# Reshaping a nanobody against a Sphingobacterium thioredoxin

The target, a thiol reductase thioredoxin from Sphingobacterium: MARIIKFEKNDCAPCAQVSAYLDQKGIQYETVNPFDEPDLAARFKIRTVPTVIVLENEEIQHRIIGFKPEELAAIAL

The starting binder, a 123-residue nanobody: ELQLVESGGGLVQAGGSLTVSCAASGFPVSKLDMGWSRQAPGKERELVAMIESDGSTRYADTVEGRFTISRDNAKNTLYLQMNSLKPEDTAMYYCVAAKRVRESSNRNAELYWGQGTQVTVSG

The predicted pose of the binder on its target:
């Protein structure tokens, strides 16, 4: 089972684009603001929002920085 | 390149006041979302206050009413005024910022953290 975390902030157009993509594909994910959860952001070395982290068995399988539909498509498979 | 340098930390007695500062260079503070986080010994970091580029502010419940976040665009500096300080406010205080990058149609935000300034509240 993959755990999907989208790091985002308010007033972030590409963050909204990522959410819209994942929602349209029926992909469930957690949302985290790195300033509200700074230890989590540090653990995953988040330096940019939006960033999607896909974990499988506690290992990062994907790190997708920005709104990149071609990379997000890999999650759906 | 944006750089953040905190200062103004120190030792203060409970009930006292202290202002910490974050000098920014390489980008105007008026175009940043900025804030303060803190880490007390043995605890996880927590957000203390944010000021968005539009000037709106928000605070952690534990500091609301006692702390005020502000910025001085002319000095390119972010401030945190801390009043009615308590021993539990003892922490390393970090300046944080989000900078929107102008790529084509995408405006990702890059995140920055300073190195911190120590605030110790005795009594």

The site lay mostly on target loops, where hydrophobic P34 and F35 were flanked by charged K9, D11, D36 and D39 and by the backbone of R47 to V49. The nanobody gathered L47, M50, V96, A98, L111 and W113 around target F35, while its CDR3 made backbone hydrogen bonds to target R47 and V49. Numbering is sequential along each chain and follows no antibody scheme.

No experiments stand behind these structures or outcomes; all are predictions. Each variant was made from, and compared with, the best design so far, the incumbent.

## 1. R58H, V96F and L111Y

According to the prediction, R58H, V96F and L111Y together made the binder far worse at holding the target. In CDR2, R58 had formed a salt bridge with target D36, while V96 and L111 in CDR3 had rested against target F35. The variant could not be placed reliably on the target. Two new aromatic rings may have crowded F35, but no single change could be blamed.

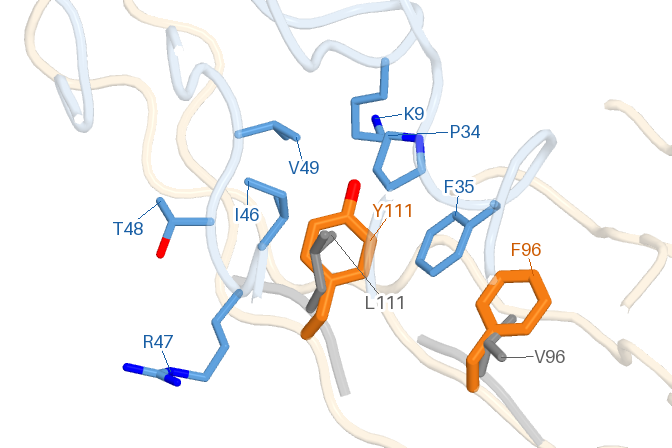
L111Y and V96F are laid onto the earlier pose near target P34, F35 and V49, with old side chains gray, new ones orange and target residues blue. Throughout, dashed lines are the polar contacts of just the one model drawn; the text counts only contacts that most of the models share.

## 2. N106H

Computed against the incumbent, N106H was flat for binding. This CDR3 asparagine had only grazed target P14, Q17 and F67, and histidine found no lasting partner, so little was at stake. The starting design stayed.

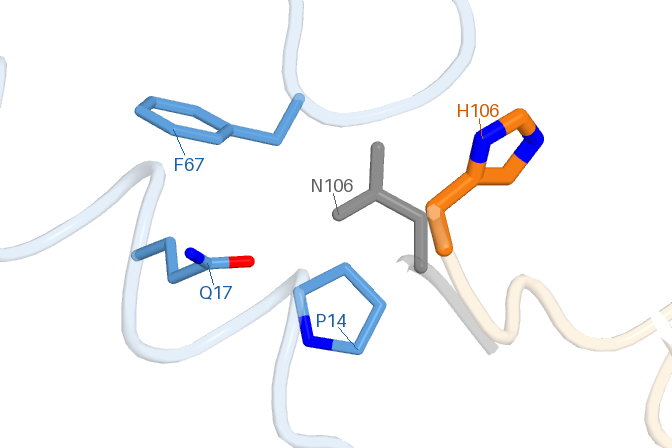
N106H is shown with target P14, Q17 and F67.

## 3. L111V

Introduced into this binder, L111V was a setback for predicted binding. Valine kept the backbone hydrogen bond to target R47 but no longer reached target I46. Although binder W113 gained contacts, L47 and M50 left target F35, and binder R45 lost its hydrogen bond to target D39. The shorter side chain may have let the nanobody settle differently.

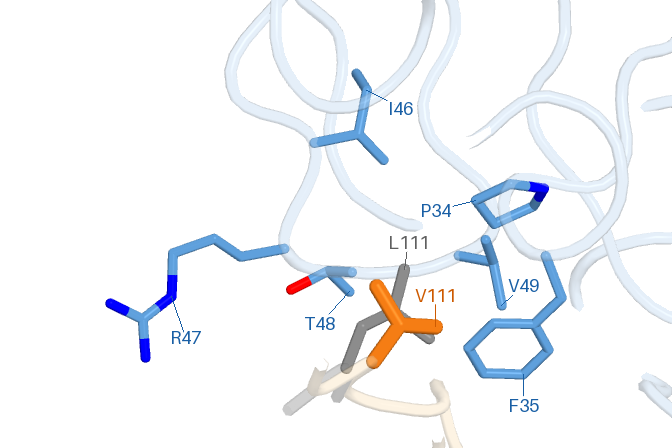
L111V is shown with target P34, F35 and I46 to V49.

## 4. E110Q

In the prediction, E110Q left the binder no better or worse at holding the target. Glutamate and glutamine both merely brushed target R47 and T48, suggesting that this CDR3 charge contributed little despite the nearby arginine. The change was not kept.

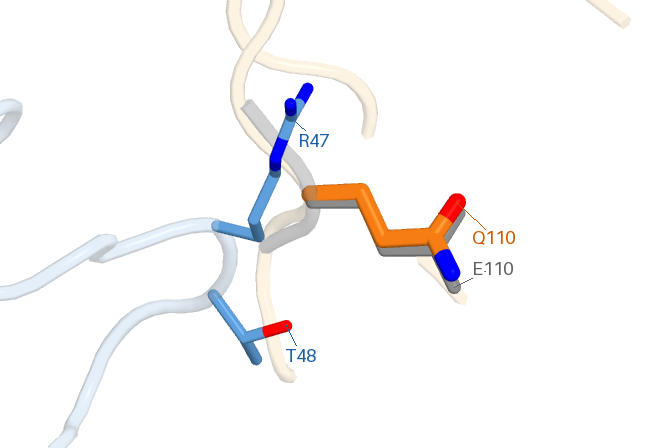
E110Q appears beside target R47 and T48.

## 5. D33W

Set against the incumbent, D33W came out strongly negative for computed binding. The CDR1 aspartate had lain against target K9 and formed a salt bridge with it. With tryptophan, no dependable arrangement of the complex emerged, plausibly because so large a ring could not fit beside the lysine.

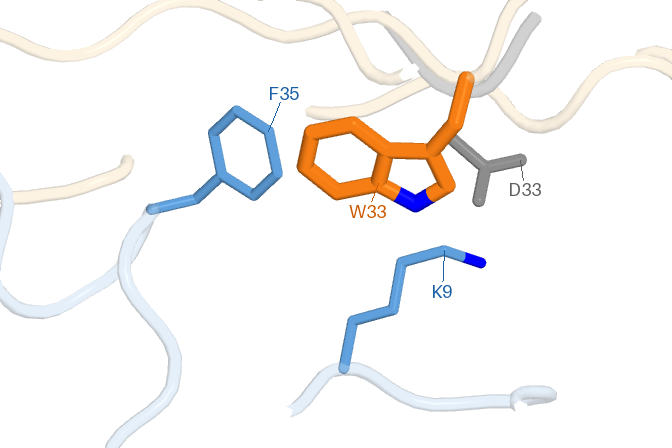
D33W is shown with target K9 and F35.

## 6. N108L

N108L was an improvement for predicted binding. The CDR3 asparagine had touched target T48; leucine kept that contact and reached target I65, a natural partner for an aliphatic side chain. Nearby, binder N106 gained hydrogen bonds to the backbone of target I65 and F67, and binder R107 settled against target P14, so the benefit may have spread along the loop. This variant became the incumbent.

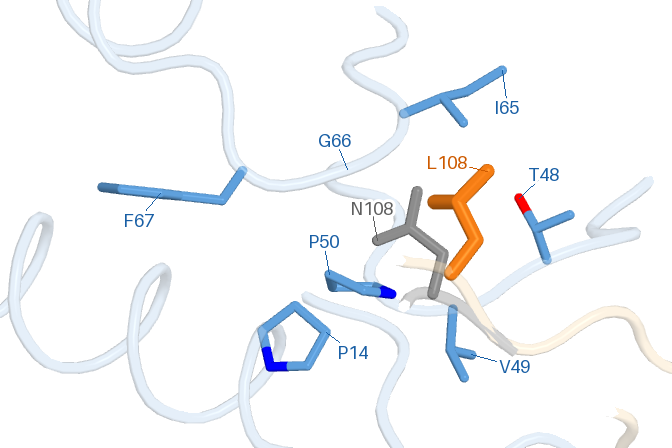
N108L is shown with target residues including P14, T48, I65 and F67.

## 7. A109Y

As modelled, A109Y made the binder neither better nor worse at holding the target. This CDR3 position kept its backbone hydrogen bond to target V49, and the ring added contacts with target K9, C12 and P14. However, binder R100 lost its salt bridge to target D11, perhaps offsetting the gain. The incumbent stood.

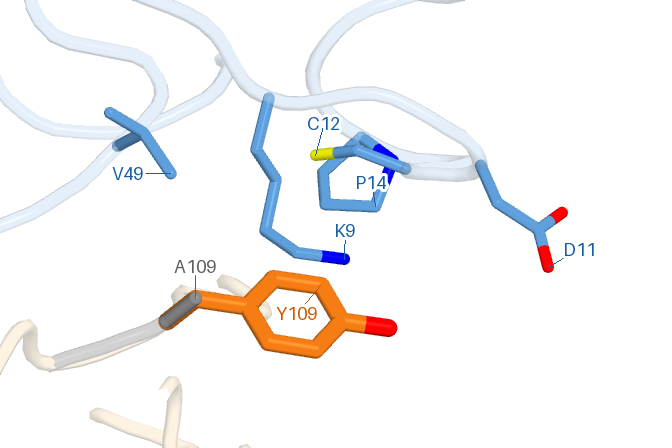
A109Y appears among target K9, D11, C12, P14 and V49.

## 8. R107D, A109Y and L111I

Computed against the incumbent, the combination of R107D, A109Y and L111I was positive for binding. D107 stayed on target P14 without the arginine's hydrogen bond to target Q17. Y109 lay against target K9, C12 and V49, while I111 held target F35, R47 and T48 but gave up P34 and V49. The backbone bonds to target R47 and V49 survived.

Binder R100 lost its salt bridge and N106 its hydrogen bonds, so the contacts did not readily explain the gain. A109Y alone had been neutral, which pointed to the other changes or to their interplay with it. All three CDR3 changes were carried forward.

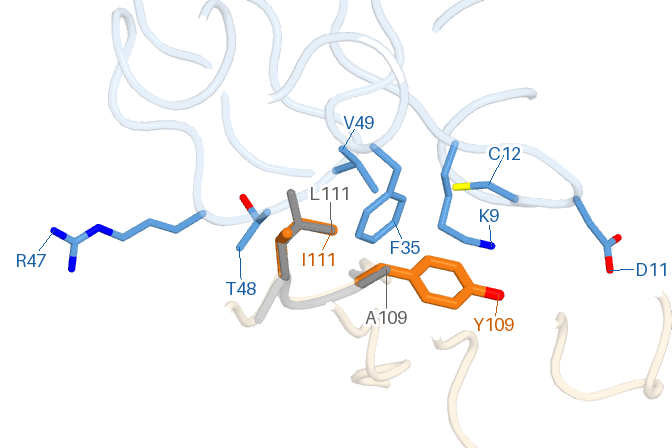
L111I and A109Y are shown with target residues including K9, C12, F35, R47 and V49.

## 9. V96Y

Introduced into the new incumbent, V96Y set predicted binding back. Tyrosine still touched target F35, but binder L47 and M50 lost that ring, and binder R45 lost its bond to target D39. Binder E52 also came near the like-charged target D11. The larger residue probably displaced its neighbours from F35.

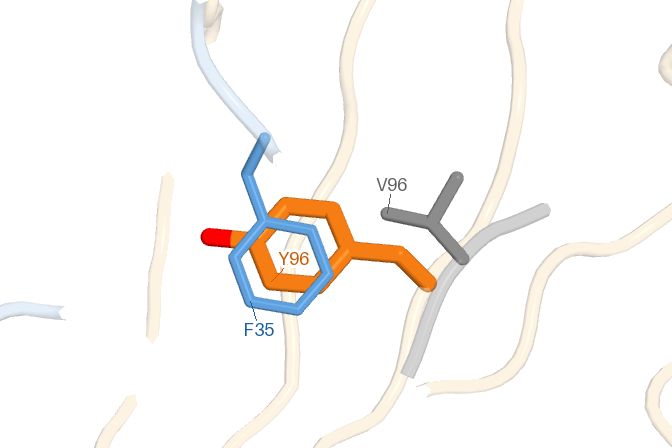
V96Y appears beside target F35.

## 10. R58H

According to the prediction, R58H alone made the binder worse at holding the target. Histidine, shorter and mostly uncharged, lost the salt bridge to target D36 and found no steady replacement, while binder E52 again approached target D11. Arginine's reach and charge seemed useful here, and it stayed.

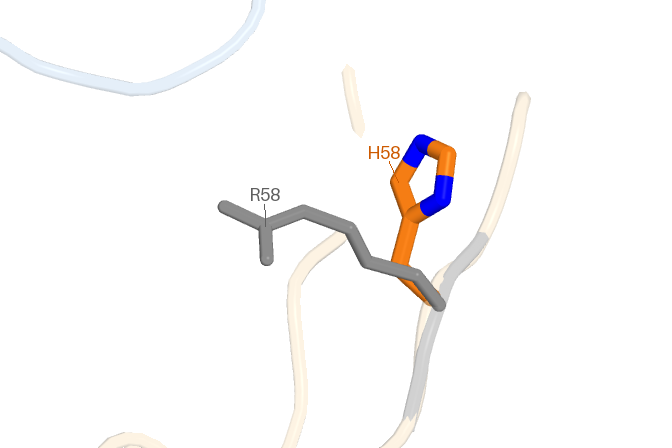
R58H is shown with the old binder laid onto the new pose.

## 11. R100L

Compared with the incumbent, R100L gave a flat result for computed binding. Already parted from target D11, this CDR3 arginine only skimmed target A13 and P14, and leucine made no persistent contact. Binder N106 regained a hydrogen bond to the backbone of target F67 without evident benefit, and the change was dropped.

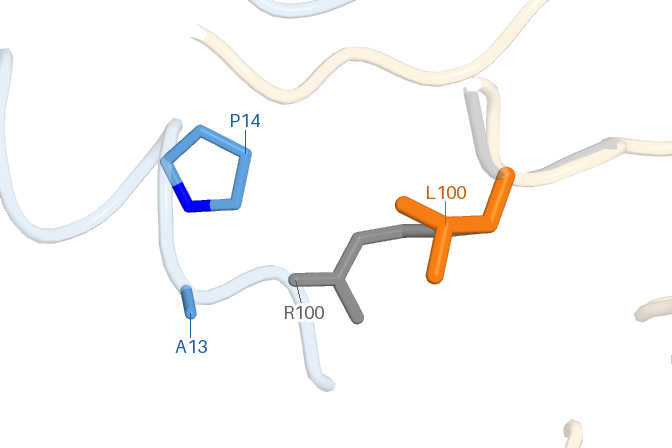
R100L appears near target A13 and P14.

## 12. D33T

Placed in this binder, D33T improved predicted binding. Threonine stayed against target K9 and replaced the salt bridge with a hydrogen bond, while E52 in CDR2 took over as the lysine's charged partner. Binder I111 also gained target P34. A small, neutral hydroxyl side chain may have allowed two CDRs to share K9. This variant became the incumbent.

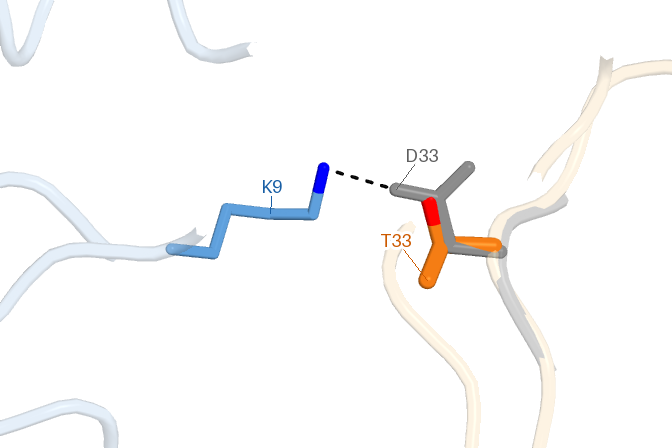
D33T is shown beside target K9.

## 13. A97L

By prediction, A97L weakened the binder's hold on the target. Neither residue at this CDR3 position made more than glancing contact with target F35, so the effect was probably indirect. Binder L47 left F35 and binder E52 lost target K9. New polar links, from binder E44 to target R43 and binder S53 to target D11, apparently did not compensate.

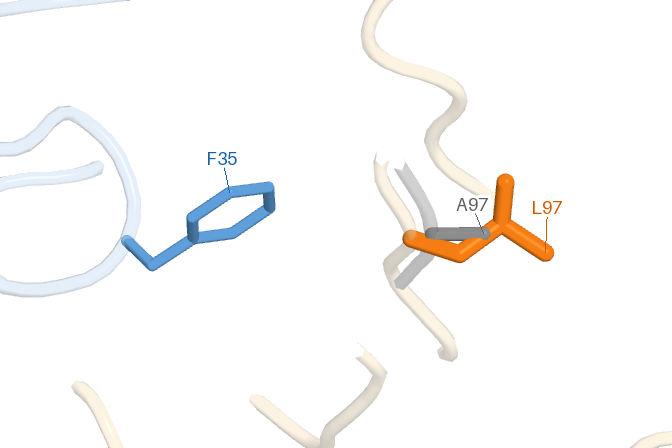
A97L is shown with target F35.

## 14. T33D, L108P and I111L

Computed against the incumbent, T33D, L108P and I111L together were strongly negative for binding. D33 recovered its salt bridge to target K9, P108 still touched target T48, and L111 regained target V49. In the framework, however, R45 lost its bond to target D39 and L47 left target F35. Two changes restored starting residues, making proline's rigid backbone a reasonable suspect, though it was not tested alone.

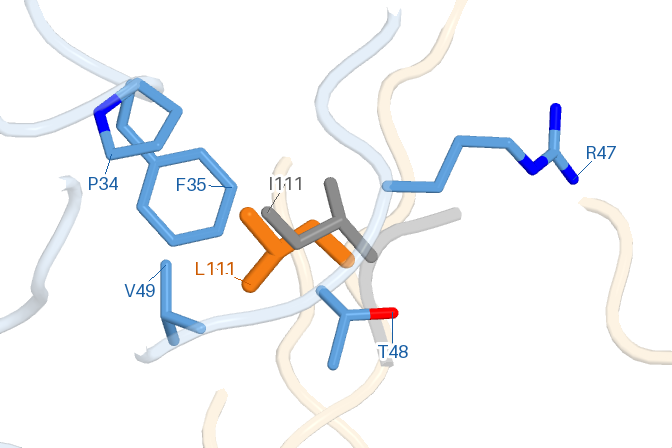
I111L appears with target P34, F35 and R47 to V49.

## 15. E110Q

Introduced into this later binder, E110Q was again neutral for predicted binding. Contact with target R47 and T48 remained marginal with either side chain, even though both neighbouring binder residues had changed. The glutamate stayed.

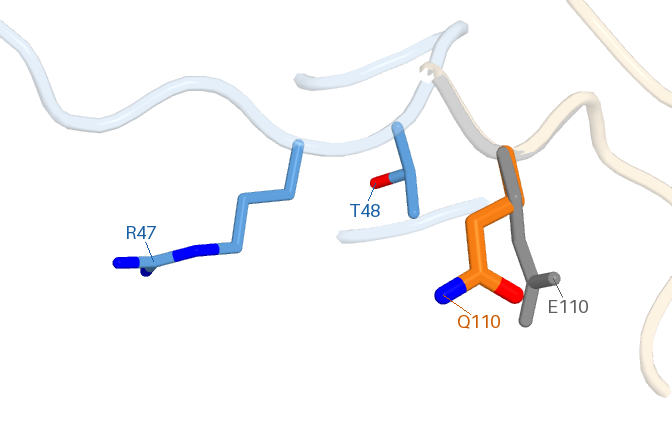
E110Q is shown near target R47 and T48.

## 16. A98R

According to the prediction, A98R made the binder far worse at holding the target. The CDR3 alanine had nestled against target K9 and F35. Arginine touched both but put a positive charge beside the lysine, which lost its interactions with binder T33 and E52. Repulsion and bulk probably both contributed.

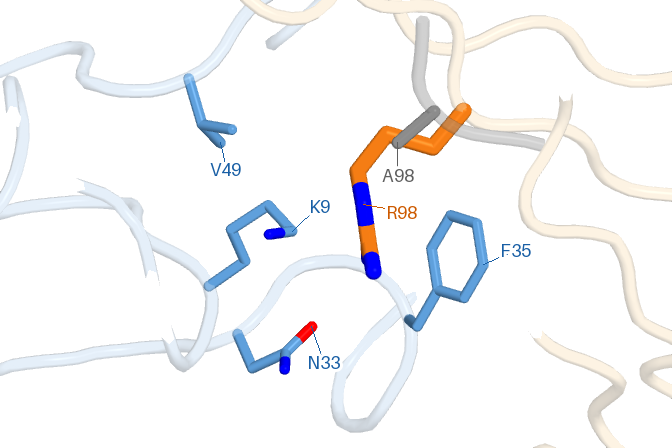
A98R is shown among target K9, N33, F35 and V49.

## The resulting design and what the target favors

The best design came from variant 12 and carried D33T, R107D, N108L, A109Y and L111I. It was predicted to bind far better than the start, with a confidently modelled interface.

Its sequence: ELQLVESGGGLVQAGGSLTVSCAASGFPVSKLTMGWSRQAPGKERELVAMIESDGSTRYADTVEGRFTISRDNAKNTLYLQMNSLKPEDTAMYYCVAAKRVRESSNDLYEIYWGQGTQVTVSG

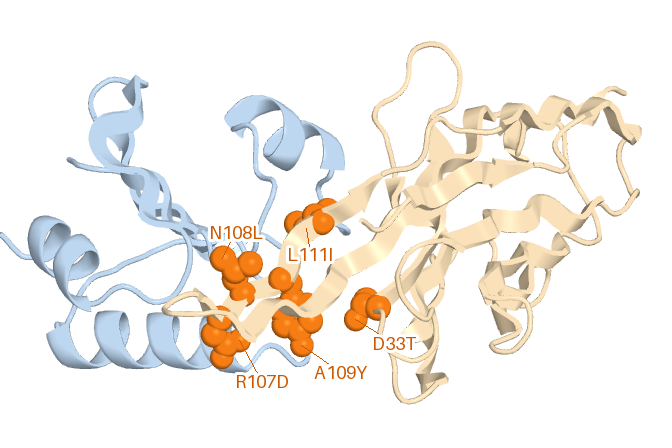
The whole final complex is shown with the target pale blue, the binder pale orange and side chains that differ from the start as orange spheres.

The predictions favored a hydrophobic cradle for target F35, built from binder L47, M50, V96, A98 and I111; every variant seen to lose the L47 contact fared worse. Around it, they favored small, polar T33 and acidic E52 at target K9, a long, positive R58 at target D36, and leucine at 108 against target T48. Backbone hydrogen bonds tied binder 109 and 111 to target V49 and R47, while D107, Y109 and I111 were supported only as a set.

They disfavored larger residues at binder 96 to 98, especially arginine beside target K9, as well as tryptophan at 33, histidine at 58, valine at 111 and possibly proline at 108. The changes tried at the peripheral binder positions 100, 106 and 110 made little predicted difference.